The binder, an antibody Fv, covers a surface of large ribosomal subunit protein uL24 (PVC group) built from several strands and their adjoining loops, where nonpolar side chains lie among acidic and basic ones. All structures and effects below are computational predictions for this interface, not measurements.

Target: MKMHVKRGDTVLVLSGADAGKTGKVLQVFPSQARAIVEGIRQVTRHLRKSQDYPKGAIIKKEAPLHVSKLKRQASAAKSVPPRPEKKAK

Starting design: VH: QVHLQQSGAELLRPGTSVKMSCKASGYTFTEYTMGWTKQRPGHGLEWIGDIDPEDGQINYNEKFKGKATLTADKSSSTAYMQFSSLTSEDSAIYYCARGRLPTGSYHGMAYWGQGTSVTVSS VL: DIILTQDELSNPVTSGESVSISCRSSKSVQDIYGLNELNWFLQRPGQSPQLLIYLASFRQSGVSDRFSGSGSGTDFTLEISRVKAEDVGVYYCQQSRSFPLTFGGGTKLEIK

Co-folded model of the target and the binder:
Amino acid sequence: MKMHVKRGDTVLVLSGADAGKTGKVLQVFPSQARAIVEGIRQVTRHLRKSQDYPKGAIIKKEAPLHVSKLKRQASAAKSVPPRPEKKAK
Amino acid sequence: QVHLQQSGAELLRPGTSVKMSCKASGYTFTEYTMGWTKQRPGHGLEWIGDIDPEDGQINYNEKFKGKATLTADKSSSTAYMQFSSLTSEDSAIYYCARGRLPTGSYHGMAYWGQGTSVTVSS
Amino acid sequence: DIILTQDELSNPVTSGESVSISCRSSKSVQDIYGLNELNWFLQRPGQSPQLLIYLASFRQSGVSDRFSGSGSGTDFTLEISRVKAEDVGVYYCQQSRSFPLTFGGGTKLEIK
């Protein structure tokens, strides 16, 4: 069994700095067994000057984490996209 | 309950300045970036910039750099925007807005103040 | 700057019908992880903007499931099923992939 979570699922983080937090799965990477969870593993990125950030930037974005650290939770009321995907409490 | 309460309408003469406020409640003010948006009558929305209240880091739309000054007061949970050298083109409704997620995430501005109407007349 | 183009709706919409609102971006709004940093807002007459959809397809909490977003890269659509009187207003798309953050010009929804 490889992937027990999919885009739109609400998941609980089981271990690490964000243990006990919940969030919505924004993206999955099945070949790496990793996922991006909204609000989880936010990493500060120091972006150098580019066309997208003409003066550079310091931003936070969610970094992928291994799905073994995630437990799928039952969905709350339907607030997910029309496709069966999934949120936080 | 997240709530953003903006200061009242302003009627101002050209060449003066204005400082408007956005008082936040219902969440930890320093954890979320506060953004500012301009809306002129009959026009769309324009992003002015945002401020991280924790460390004072600001991102400006270059169009407004030198025109707008963003500040934040942690003790009163209030963000401020000051406009200088007002012209009739600064007549607009100005909104503060907070994002969905803690600082640095640009996944949409979910919580908006009621807007501050600024009118610059000769 | 990323320019977002929204088409006008040609006619007022009949209550109960479905409507699609388009947004086209001058440059891809997809990030390195494949997330489309494109949001949808409704501004009802006399009100502040309300977030409807974030990351192209995720519905904000409290938003009716009659609203759905789709698209990727440069072409995006907001669909509104069973249009109601409360849906009247101006719909804006907004990108957060690149500074400055920019909004589309808006699409006005009217009901006949």

Numbering is sequential along each chain. Each step makes several changes to the reference, the best design so far.

## Step 1

Between the reference and the heavy-chain L101V/T103G variant, the better predicted binder is the variant, which becomes the reference. In CDR-H3, V101 still rests on target E38. Heavy-chain P102 gains a backbone hydrogen bond to target Q42, while G104 and S105 lose bonds to target K60 and Q42. Smaller side chains may let the loop settle differently.

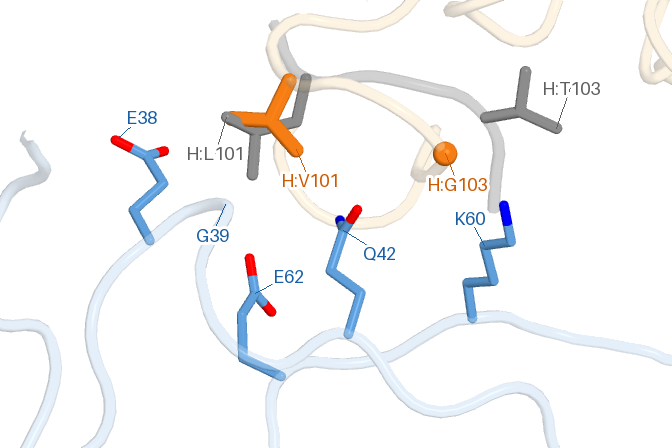
Heavy-chain L101V/T103G near target E38, Q42 and K60, with old side chains gray, new ones orange and target residues blue. These views use one predicted model apiece and draw its polar contacts as dashes; only those that persist from model to model count as bonds in the text.

## Step 2

Set against the reference, light-chain D31N/Y33M/L35F shows far inferior predicted binding. The variant has no reliable pose. In the reference, these CDR-L1 residues pair with target K61 (D31), cover F29, I36 and P64 (Y33), and touch L26 (L35). Losing a charge and a ring together may be too much.

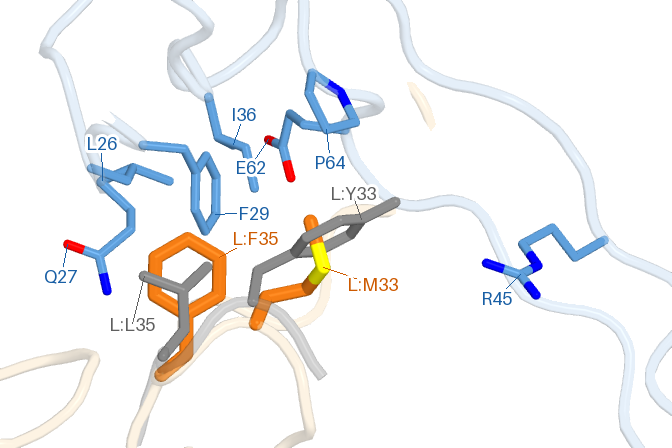
Light-chain Y33M/L35F near target L26, F29, I36 and P64.

## Step 3

Under heavy-chain P102Y with light-chain L35M/R97K/F99L, predicted binding is severely impaired. The pose moves. In CDR-L3, K97 loses arginine's bonds to target D52 and Y53, and L99 only grazes Y53 and A57, where phenylalanine lay. Extra packing by Y102 and M35 apparently cannot compensate.

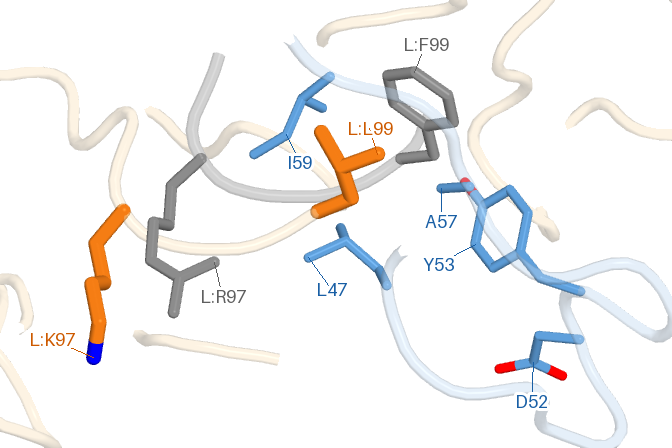
Light-chain R97K/F99L near target D52, Y53 and A57.

## Step 4

For heavy-chain P53L with light-chain Y33F/Q60D, the predicted effect on binding is favorable, and all three carry forward. Light-chain F33 keeps tyrosine's nonpolar contacts and backbone bond to target Q27. Neither L53 nor D60 steadily touches the target, but heavy-chain D52, E54 and D55 gain salt bridges to target K60. Perhaps replacing proline repositions this acidic CDR-H2 loop.

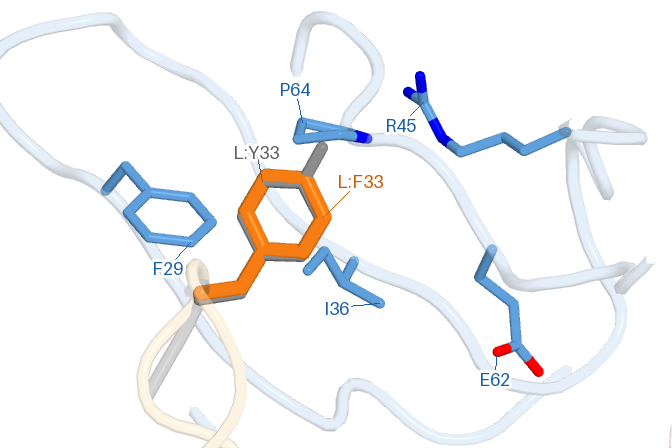
Light-chain Y33F near target F29, I36 and P64.

## Step 5

The binder bearing heavy-chain Y106H and light-chain F33Y/S61T/S98G is predicted to engage the target about as tightly as the reference, which stays. H106 trades packing on target I59 for contacts with K61 and E62, while G98 loses serine's hydrogen bond to target D52. Light-chain Y33 matches phenylalanine's contacts, suggesting that either ring fits.

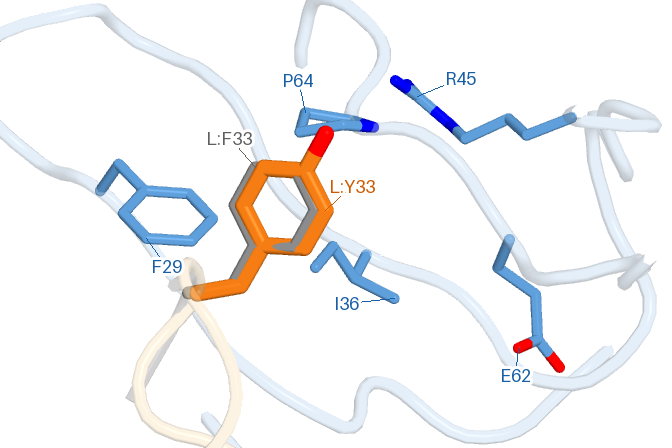
Light-chain F33Y near target F29, I36 and P64.

## Step 6

Heavy-chain R100Q/V101I with light-chain E37R/R59F is judged far worse than the reference in predicted binding. No dependable pose emerges. Charge is a plausible cause: Q100 cannot form arginine's salt bridge with target E38, and R37 puts a positive charge where glutamate paired with target K61.

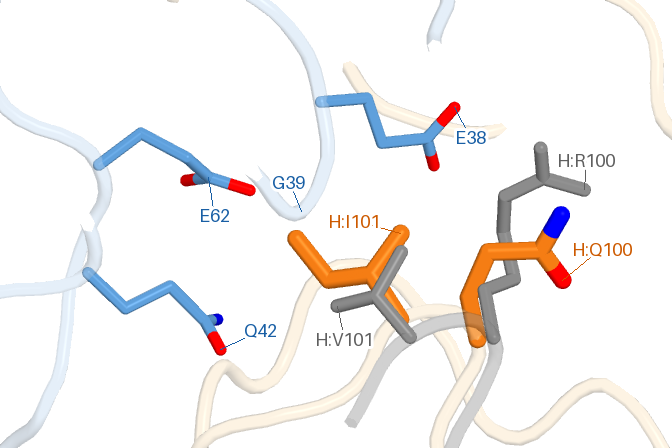
Heavy-chain R100Q/V101I, laid onto the reference pose, near target E38 and G39.

## Step 7

Of the reference and the variant with heavy-chain T33D/G104N/G108A and light-chain S57M, the variant is expected to bind better, and it becomes the reference. M57 packs against target R7, where serine hydrogen-bonded. The changed heavy-chain residues make no steady contact, so any contribution is probably indirect. Heavy-chain N59 now bonds to the target I58 backbone, and Y106 moves from target I59 to K61 and E62, though heavy-chain E54 and D55 release target K60.

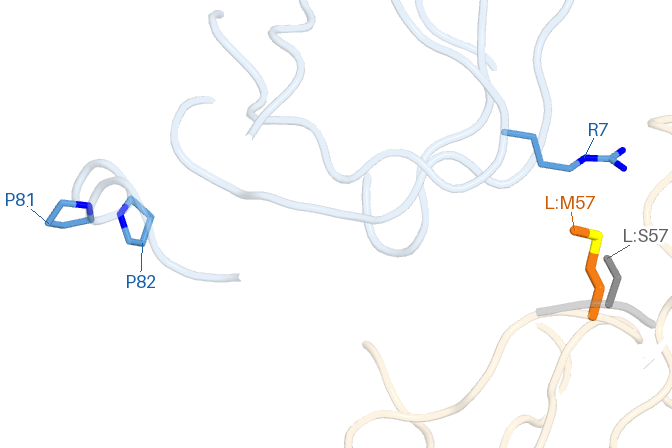
Light-chain S57M near target R7.

## Step 8

When light-chain Y54Q/S98N is set against the reference, its computed binding is far inferior. Its pose is uncertain. Framework Y54 both packs against and hydrogen-bonds to target E38, and S98 does likewise with target D52. The amides can also donate hydrogen bonds, but their shapes may not suit these sites.

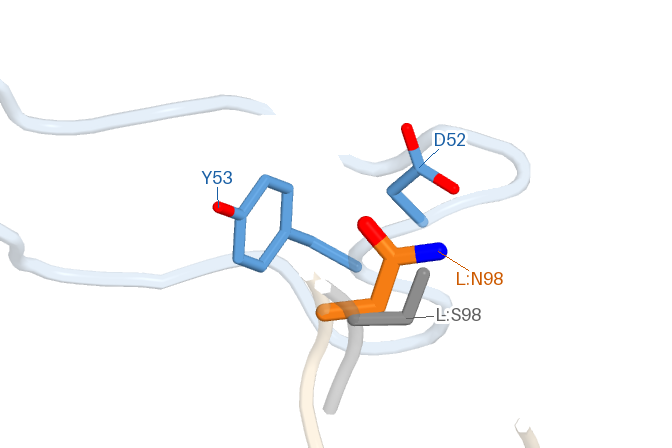
Light-chain S98N, laid onto the reference pose, near target D52 and Y53.

## Step 9

With heavy-chain N59W/G103Y and light-chain F33L/F99Y, modelled binding is greatly impaired. The binder shifts. W59 loses asparagine's bond to the target I58 backbone, L33 gives up target F29 and P64, and Y99 loses target A57 and the backbone bond to D52. These losses seem to outweigh Y103's new packing on target K60.

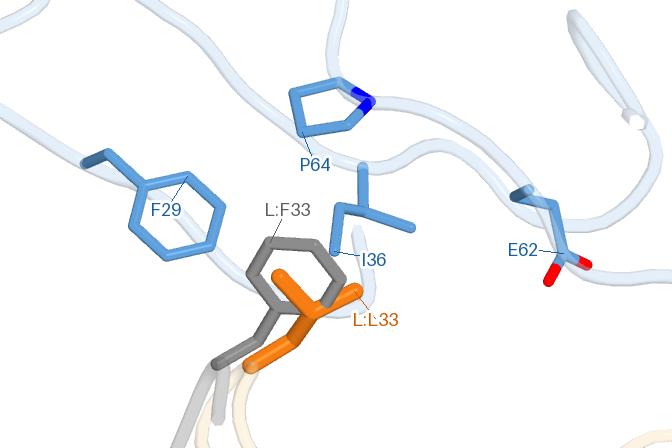
Light-chain F33L near target F29, I36 and P64.

## Step 10

Heavy-chain G103M with light-chain F33T/F58L has a strongly unfavorable predicted effect. M103 adds packing on target Q42 and K60, but T33 no longer reaches target P64. In CDR-L2, F58 spans target R7, K24 and L26, whereas leucine touches only K24. Both sites appear to need a ring's breadth.

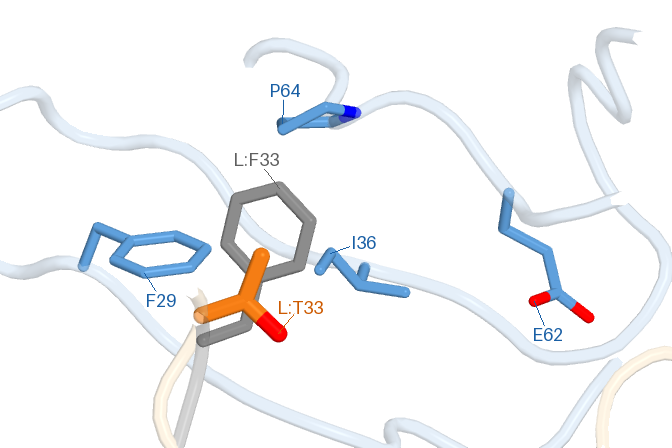
Light-chain F33T near target F29, I36 and P64.

## Step 11

The binder bearing heavy-chain V101I and light-chain Y54V is expected to engage the target less tightly than the reference. I101 keeps target E38 but loses G39. V54, short and without a hydroxyl, loses both of tyrosine's contacts with E38, probably the larger cost.

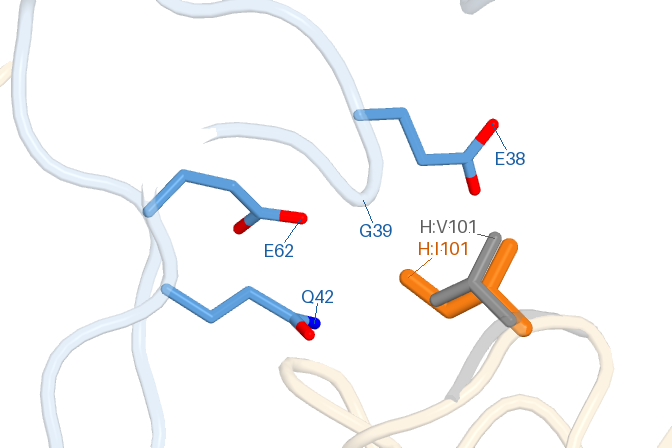
Heavy-chain V101I near target E38 and G39.

## Step 12

Light-chain F58T/R59H/F99L is judged far worse in modelled binding. T58 loses target R7 and L26, and L99 keeps its backbone bond to target D52 but leaves A57. H59 gains a backbone bond to target K24, seemingly a poor exchange for two rings.

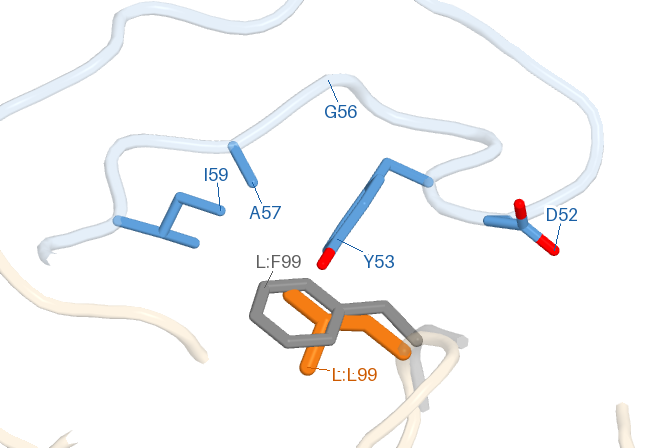
Light-chain F99L near target D52, Y53 and A57.

## Step 13

Between the reference and heavy-chain Y106H with light-chain F58K/S98R, the better predicted binder is the reference, by a wide margin. The variant cannot be placed reliably. H106 was tolerated in step 5, so suspicion falls on the light chain: K58 brings positive charge beside target R7 and K24, and R98 may crowd serine's site.

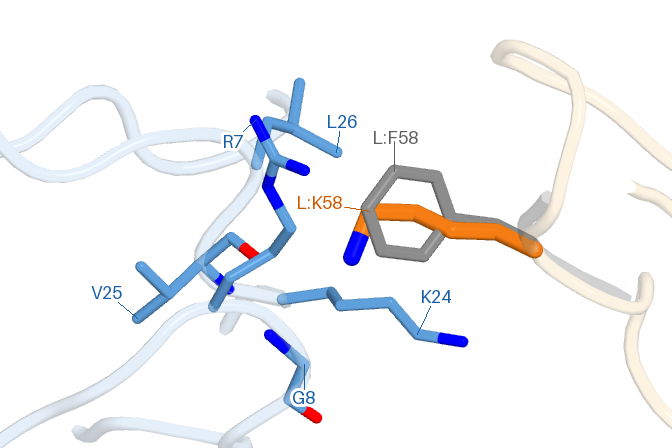
Light-chain F58K, laid onto the reference pose, near target R7, K24 and L26.

## Step 14

Set against the reference, heavy-chain V101T with light-chain L35I/F58V/D60A is predicted to be far inferior. T101 keeps valine's contacts, and I35 adds target Q27 and I36. However, V58 loses target R7 and L26, and heavy-chain Y106 loses its bond to target E62. The missing ring is again a likely cause.

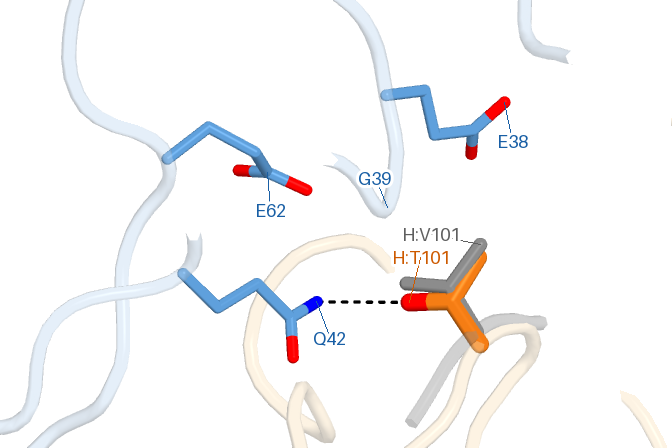
Heavy-chain V101T near target E38 and G39.

## Step 15

Under heavy-chain P102F/Y106L with light-chain F58V/F99Y, predicted binding is badly impaired. No trustworthy pose is available to explain it. Leucine cannot supply Y106's side-chain hydrogen bond to target E62, and both light-chain changes have already accompanied lost packing.

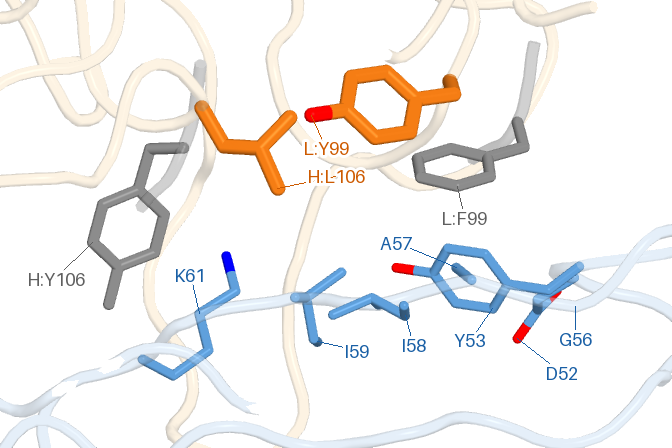
Heavy-chain Y106L and light-chain F99Y near target D52, Y53, A57 and K61.

## Step 16

For light-chain F33L/Y54F/M57K, the computed effect on binding is strongly unfavorable. The pose is displaced. L33 loses target Q27 and P64, while F54 packs on target E38 without the hydroxyl's hydrogen bond. K57 sits near target R7, and likely repels it.

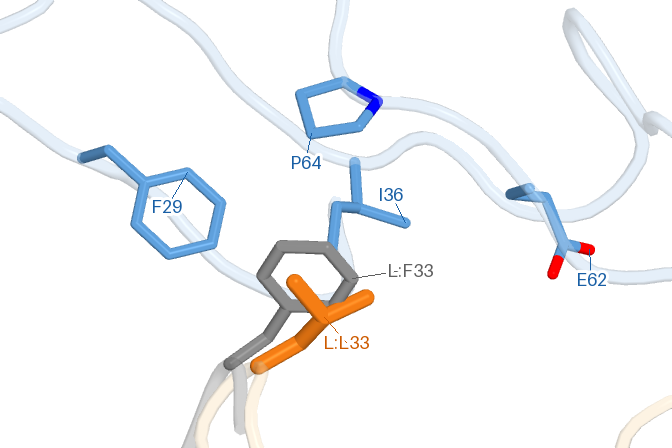
Light-chain F33L near target F29, I36 and P64.

## Step 17

The binder bearing heavy-chain R100G/V101S and light-chain F33L is predicted to engage the target far less tightly than the reference. Its placement is unresolved. The changes remove the charge that pairs with target E38, the nonpolar side chain beside it, and the ring over target F29, I36 and P64. Any of these could matter.

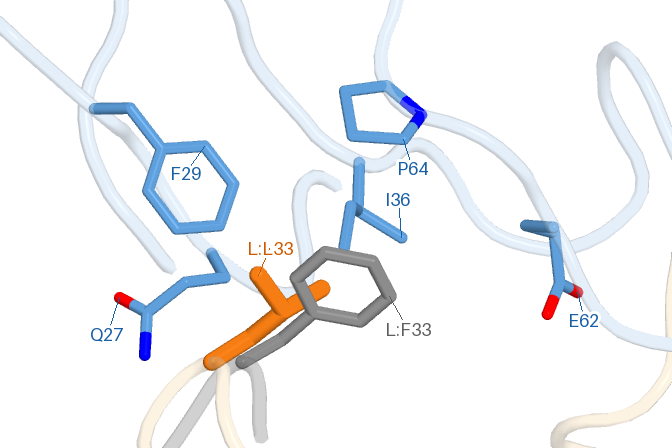
Light-chain F33L, laid onto the reference pose, near target F29, I36 and P64.

## What the target wants

The best design, from step 7, carries heavy-chain T33D/P53L/L101V/T103G/G104N/G108A and light-chain Y33F/S57M/Q60D. Its interface is confidently modelled, and its predicted binding is far better than the starting design's.

Final design: VH: QVHLQQSGAELLRPGTSVKMSCKASGYTFTEYDMGWTKQRPGHGLEWIGDIDLEDGQINYNEKFKGKATLTADKSSSTAYMQFSSLTSEDSAIYYCARGRVPGNSYHAMAYWGQGTSVTVSS VL: DIILTQDELSNPVTSGESVSISCRSSKSVQDIFGLNELNWFLQRPGQSPQLLIYLAMFRDSGVSDRFSGSGSGTDFTLEISRVKAEDVGVYYCQQSRSFPLTFGGGTKLEIK

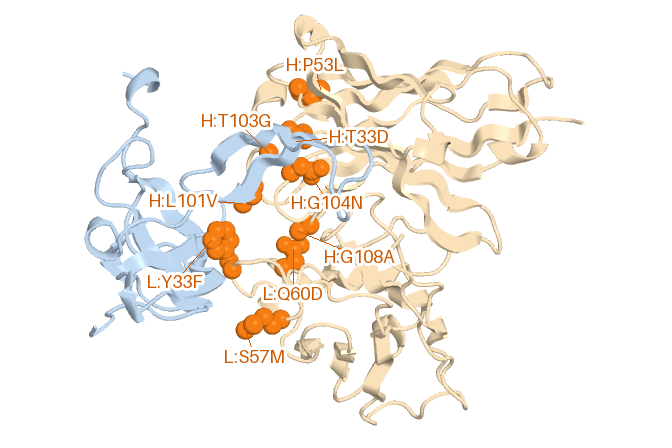
The final complex, with the target pale blue, the binder pale orange and side chains that differ from the start as orange spheres.

Because changes always come in groups, preferences at single positions are inferences. The predictions favor three light-chain rings: phenylalanine or tyrosine at 33 over target F29, I36 and P64; F58 across target R7, K24 and L26; and F99 on target Y53 and A57.

They also favor complementary charges and hydrogen bonds. Target E38 takes heavy-chain R100 and light-chain Y54, with compact heavy-chain V101 alongside. Target D52 takes light-chain K27, R97 and S98. Target K60 and K61 pair with heavy-chain D52 and light-chain E37, respectively. Heavy-chain N59 bonds to the target I58 backbone, and heavy-chain Y106 to target E62.

The predictions argue against replacing those rings with smaller side chains, removing the partners of target E38, or placing positive charge beside target R7, K24 or K61. Extra packing elsewhere does not appear to repay such losses.